# Editing a minibinder against an ImmA/IrrE family metallo-endopeptidase

The target is an ImmA/IrrE family metallo-endopeptidase from Bacteria candidate phyla.

Target sequence: MQGIINDFPQFEFVAGSIFVWSPQYQAIMYDRKRIRSNEGRLALLHEISHAVLGHRIYKYDIELIAMEVDAWEKTRELAQKYQVTVDEEHIAECIASYDHWITKRSTCPDCDSFCLQQARDQYRCFACGAVWEVNWRKDRRVTRRVVDREIHRAALPLQFAERK

Starting binder: MRKMKITLTINGEEKIYNLEEFAEKLKEFMPAFLRVIPSEENLKELVRQAILLLSKPPKDEVKENAPSIAAVFEASGIDADIEIEFE

Predicted starting complex, target first:
Amino acid sequence: MQGIINDFPQFEFVAGSIFVWSPQYQAIMYDRKRIRSNEGRLALLHEISHAVLGHRIYKYDIELIAMEVDAWEKTRELAQKYQVTVDEEHIAECIASYDHWITKRSTCPDCDSFCLQQARDQYRCFACGAVWEVNWRKDRRVTRRVVDREIHRAALPLQFAERK
Amino acid sequence: MRKMKITLTINGEEKIYNLEEFAEKLKEFMPAFLRVIPSEENLKELVRQAILLLSKPPKDEVKENAPSIAAVFEASGIDADIEIEFE
């Protein structure tokens, strides 16, 4: 652990009760109890990975999953360097958790299409016209509140969207 | 109908597409998109939603929402910029 911290003097490391990267403070908090385990060291390297990659505030949910995918790829590199065992099942579960959360937020409540995000808390279906707001906390049940229903007709045939 | 011009800039190289050409171009990037959208079914629907967005007559809505398409490219590791004009 100390050898890891010494390699990243540009970041402040703070002992606490969770693992988190704070871009606002350029600081990494680690769980002082869990850091003794391999799981805890892997979690530390994951937060360092966010820091090294310069991850910060995101606008679109797709950016969040990309940041997590990129951070886990970097974590594998760091884990090899610091002789931390990579738990691939854990990594897959973490990524799947984000994918599930984003999929629920992105799914049209009226027609089940996977849709584009309009704003941090809003999605819109360009097939059926539904517009809905989402809650933003990942540790809560996803809510989708329909706030508008619009009818739109494409100027071009929709079969372009069906091509593979 | 209005003629749409989609300028896609990737790694500093600019190329111009109409909507049909752009839809065909998106197929080239499907493997990269699957890195962050692991369901092929969801990716197909997202592409369909993007094409429907770009097909809308009100150009203000297209400009307001084009950044969400650009975000998919960037999230997939493609340094892309998208400009949309109506001629």

All structures and outcomes here are computed predictions, not measurements.

## Trial 1: K44I, L46F, Q49M, V72F

In binder helix 2, L46 rests against target F114, C115 and L116, while Q49 contacts target C115, L116, C125 and F126 and hydrogen-bonds to the F126 backbone. Binder K44 and V72 only graze the target. The variant scores far below the starting design, which remains the template. It cannot be placed reliably; crowding at position 46 or loss of the glutamine's hydrogen bond may contribute.

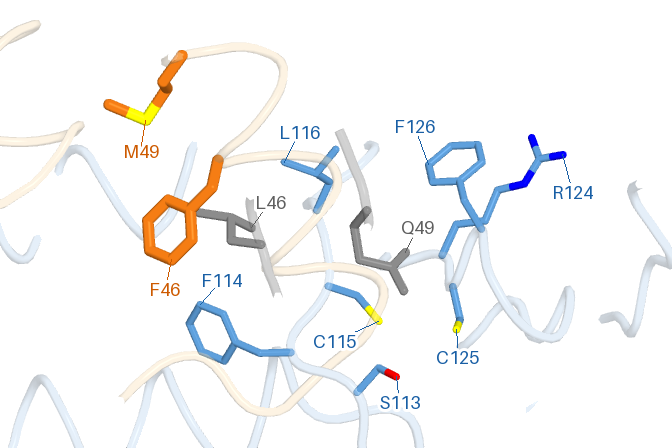
Q49M and L46F, overlaid on the earlier pose, near target F114 and F126 (old side chains gray, new orange, target blue). Throughout, dashed lines are the polar contacts of just the one model drawn; the discussion ignores those that don't recur across predictions.

## Trial 2: R48K

Binder R48, in helix 2, touches target A161. With lysine, predicted binding is essentially unchanged, and the template stays. The new residue has no lasting contact, suggesting that the old one is dispensable.

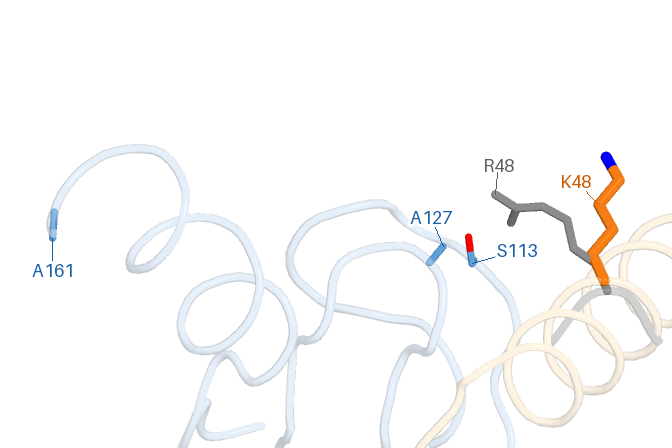
R48K with target S113, A127 and A161.

## Trial 3: R48K, K56Y, K59E, N65T

In helix 2, binder R48 touches target A161 and K56 grazes target F126. In helix 3, K59 has no stable partner and N65 contacts target F126 and hydrogen-bonds to target Q118. The combination is predicted to improve binding and becomes the template.

Y56 lies against target F126 and R153 and hydrogen-bonds to target E150, while binder L53 gains target L116. T65 only brushes target Q118, and K48 and E59 make no lasting contact. The tyrosine's broad ring plausibly helps, but its effect is not isolated.

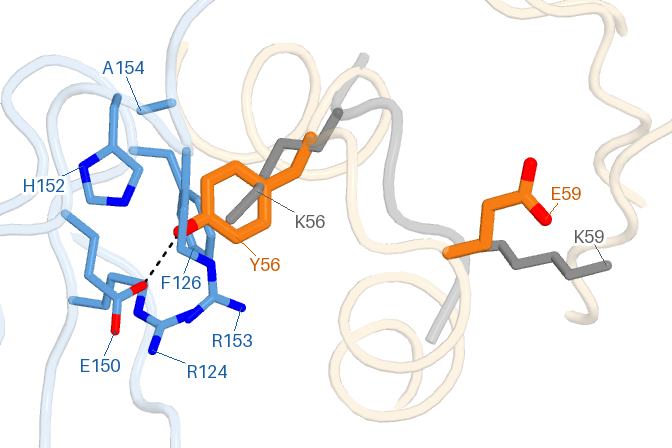
K56Y and K59E with target F126, E150 and R153.

## Trial 4: Q49Y

Binder Q49 sits against target C115 and C125 and hydrogen-bonds to the target's F126 backbone. The modelled interaction gets much weaker with tyrosine, so the edit is dropped. The binder shifts, Y49 meets target S113, and binder L52 loses target F126. The ring probably cannot reproduce the amide's fit and hydrogen bond.

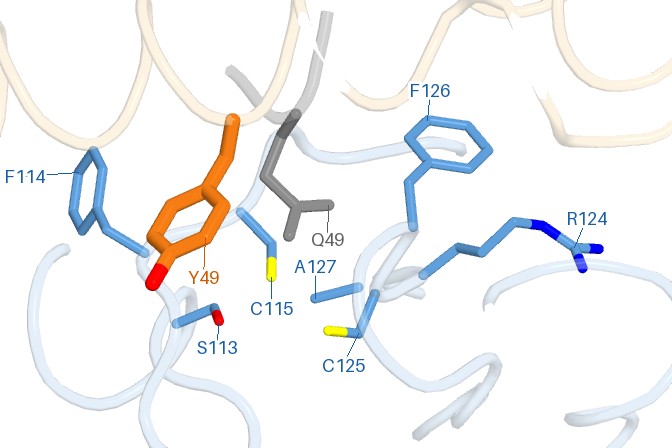
Q49Y with target S113, C115, C125 and F126.

## Trial 5: Q49A

The same glutamine, bonded to the target backbone, becomes alanine. This variant scores far below the template and is discarded. A49 touches target F126 in a shifted pose, while binder L52 loses target F126 and A127. Since small and large replacements both suffer, the missing amide is a likelier cause than bulk alone.

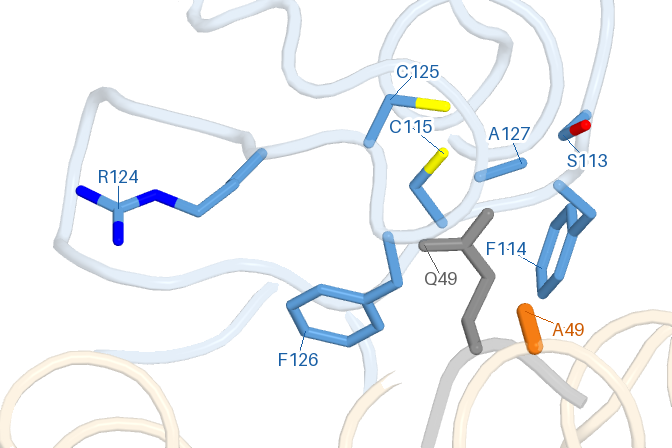
Q49A with target C115, C125 and F126.

## Trial 6: E24I, P38R, Y56F, I69N

Binder loop residue P38 touches target D99, and Y56 engages target F126, E150 and R153. I69 grazes target L116, and E24 has no stable partner. Together the edits are expected to hurt greatly, and the template stands. No reliable pose emerges, so contacts cannot show which edit is responsible.

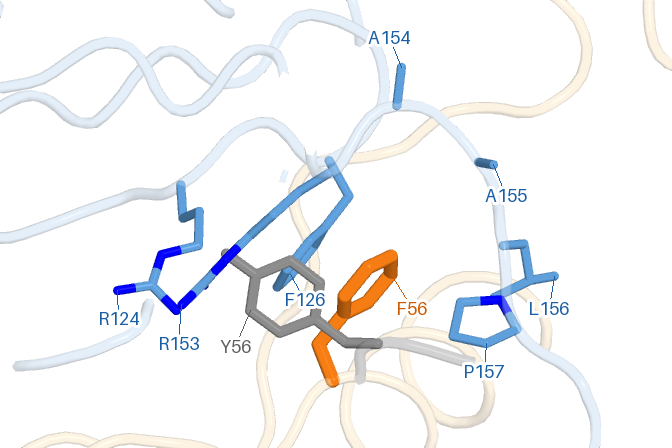
Y56F with target F126 and R153.

## Trial 7: L52M

Binder L52, in helix 2, lies against target F126 and A127. Methionine scores about level with the template and is not adopted. It keeps both contacts and adds target F160, while binder Y56 trades target F126 for L156. The site appears to accept another hydrophobic side chain of similar size.

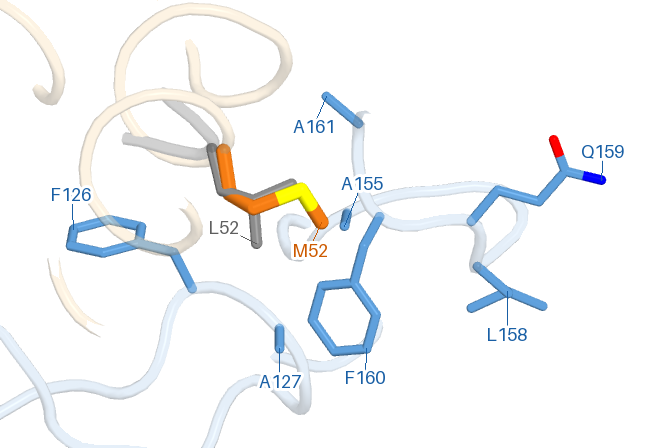
L52M with target F126, A127 and F160.

## Trial 8: E20V, V47S, I51E, V72A

Binder I51, in helix 2, touches target F160, and V72 brushes target I62; E20 and V47 have no lasting target contact. The variant underperforms in silico and is set aside. E51 loses its contact, and the pose shifts, separating binder I37 from target F114 although binder E64 gains a salt bridge to target R124. Making hydrophobic residues smaller or polar may disturb the binder's own packing.

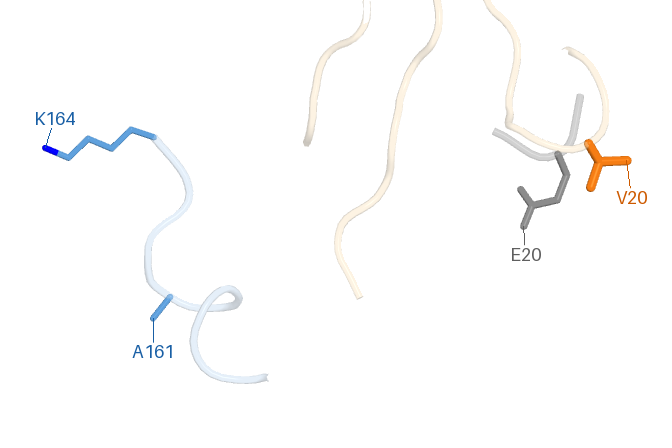
E20V with target A161 and K164.

## Trial 9: E24T, Q49L, P58Y, E61W

Binder Q49 bonds to the target's F126 backbone, and E61 forms salt bridges with target R124 and R153. P58 grazes target R153, and E24 has no stable partner. The set is predicted to impair binding severely, leaving the template in place.

In a shifted pose, Y58 hydrogen-bonds to the target's H152 backbone and W61 spreads over target R124, F126, R153 and A154, but L49 makes only glancing contacts. The added aromatic contacts may be unable to offset losing the glutamine.

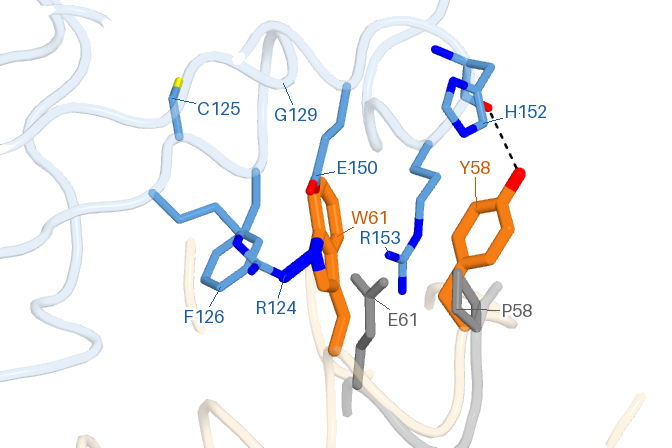
E61W and P58Y near target R124, H152 and R153, with the old binder overlaid on the new pose.

## Trial 10: P57S

Binder P57, in the loop between helices 2 and 3, lightly touches target R153. With serine the modelled interaction gets stronger, and this design becomes the template. S57 itself only skims target F126 and H152. However, binder P58 gains target H152 and binder S68 hydrogen-bonds to the target's Q117 backbone, while L53 loses target L116 and Y56 loses target F126. A more flexible loop may let helix 3 settle against the target.

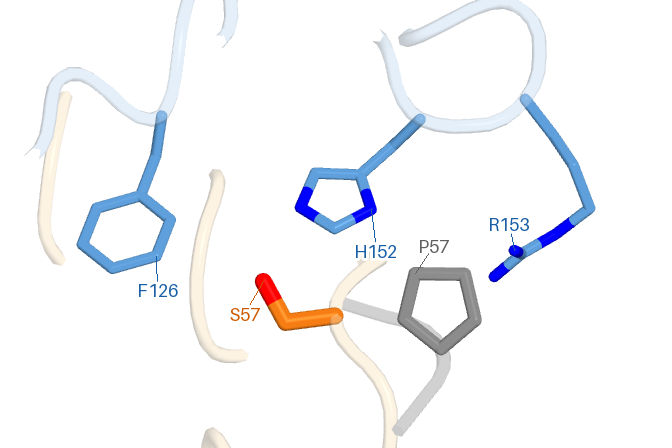
P57S with target F126, H152 and R153.

## Trial 11: E61Q

Binder E61, in helix 3, forms a salt bridge with target R124. Glutamine is expected neither to help nor to hurt, so the template keeps glutamate. Q61 rests against target R124 and F126, which suggests that the negative charge is optional.

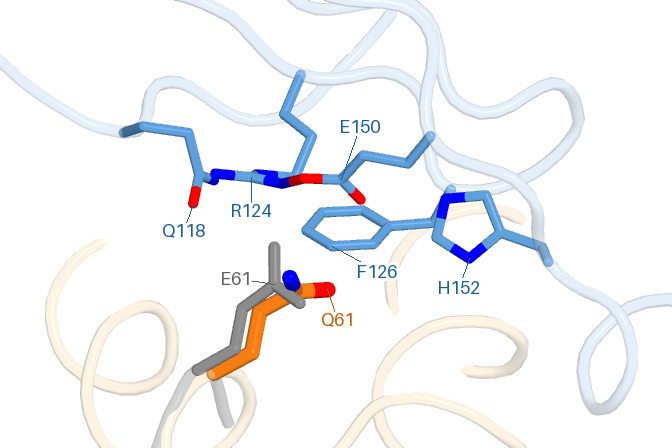
E61Q with target R124 and F126.

## Trial 12: L52I, L53M, E61W, A71V

Binder L52 and L53 both contact target F126, E61 pairs with target R124, and A71 touches target Y60. The variant performs much like the template in silico and is not carried forward. Each position keeps that partner, while I52 adds target F160, W61 target F126 and E150, and V71 target E63. Losses elsewhere, including binder I69 against target L116, may cancel these gains.

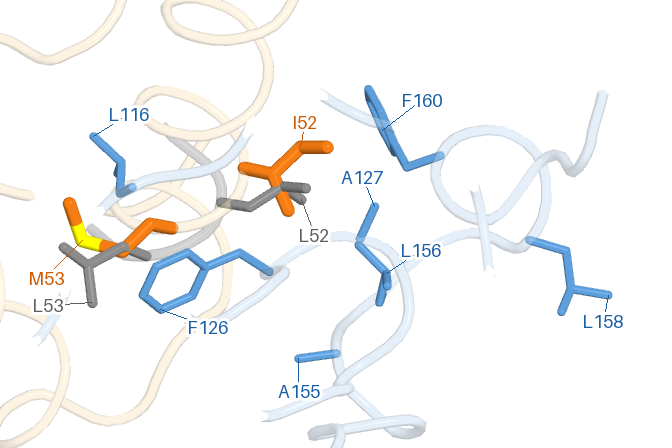
L52I and L53M with target F126, A127 and F160.

## Trial 13: P67F

Binder P67, in helix 3, has only marginal contact with target Y60. Phenylalanine scores far below the template, which is retained. F67 is equally peripheral, yet binder L46 loses target C115 and Q49 loses target C125. The local contacts do not explain the drop; an indirect change in helix packing is possible.

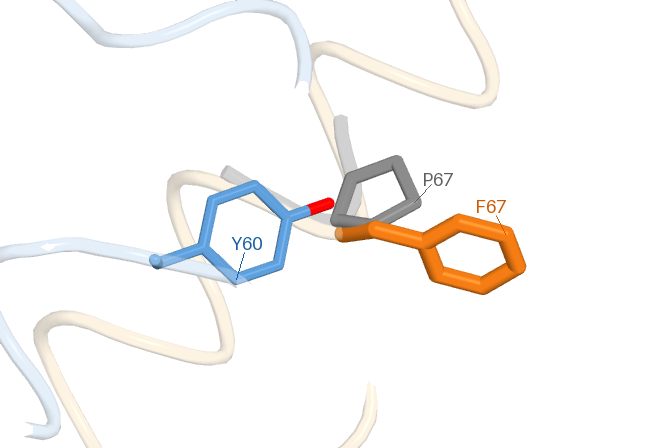
P67F with target Y60.

## Trial 14: N42E

Binder N42, in helix 2, lies against target F114. Glutamate is predicted to impair binding sharply and is not kept. The binder adopts a different pose, with E42 just reaching target Q118 and R124. A longer, charged side chain may be poorly suited to the aromatic surface of target F114.

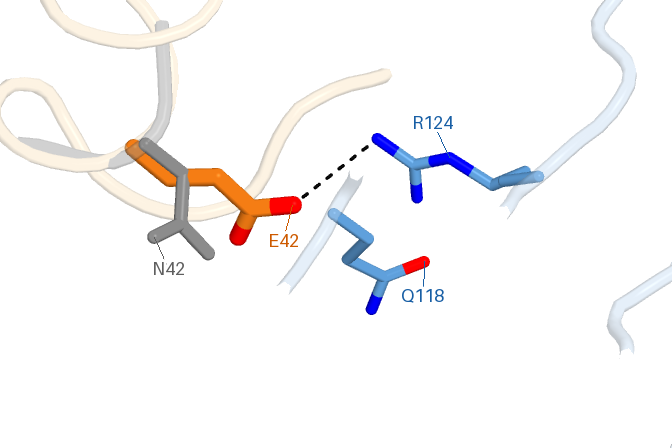
N42E near target Q118 and R124, with the old binder overlaid on the new pose.

## Trial 15: E61K

This edit reverses the charge of binder E61, the salt-bridge partner of target R124. The modelled interaction gets far weaker, and the template is unchanged. The binder docks differently, with K61 hydrogen-bonding to target T103 and touching target F114. Because neutral glutamine is tolerated, repulsion from the arginine is a likelier cause than the lost salt bridge.

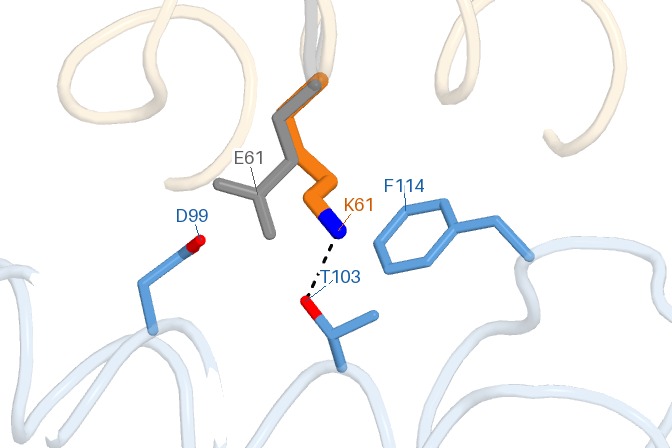
E61K near target T103 and F114, with the old binder overlaid on the new pose.

## What the target wants from a binder

The best design comes from trial 10 and carries R48K, K56Y, P57S, K59E and N65T. It scores far above the start, and its interface is predicted with confidence.

Final binder: MRKMKITLTINGEEKIYNLEEFAEKLKEFMPAFLRVIPSEENLKELVKQAILLLSYSPEDEVKETAPSIAAVFEASGIDADIEIEFE

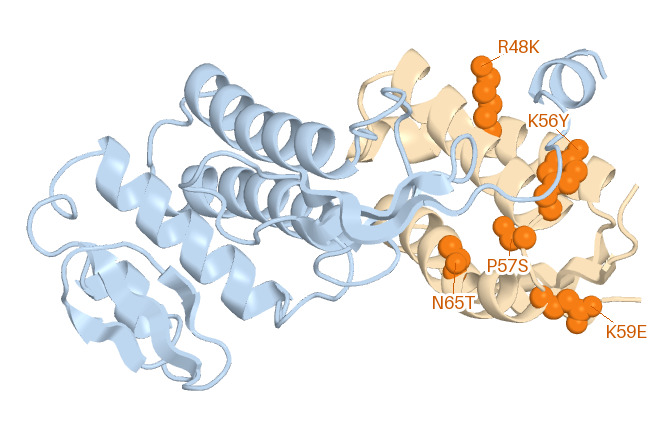
The final complex, with the target pale blue, the binder pale orange and side chains that differ from the start as orange spheres.

The predictions favor glutamine at binder position 49, hydrogen-bonded to the target's F126 backbone. Around it, hydrophobic side chains at binder positions 46, 52 and 53 cover target F114, C115, L116 and F126, and neutral N42 suits target F114. Binder R35 forms salt bridges with target D70 and E73, and V36 and I37 cover target I62, although no trial tests these three.

Further along the binder, the models favor serine over proline at 57 and an acidic or neutral residue at 61. Y56, finally against target A155 and L156, and T65, hydrogen-bonded to target Q118, are supported only as part of a group.

The predictions argue against replacing Q49, or placing glutamate at 42, lysine at 61 or phenylalanine at 67. Extra contacts alone do not ensure better predicted binding, and every variant that moves the pose scores below its template.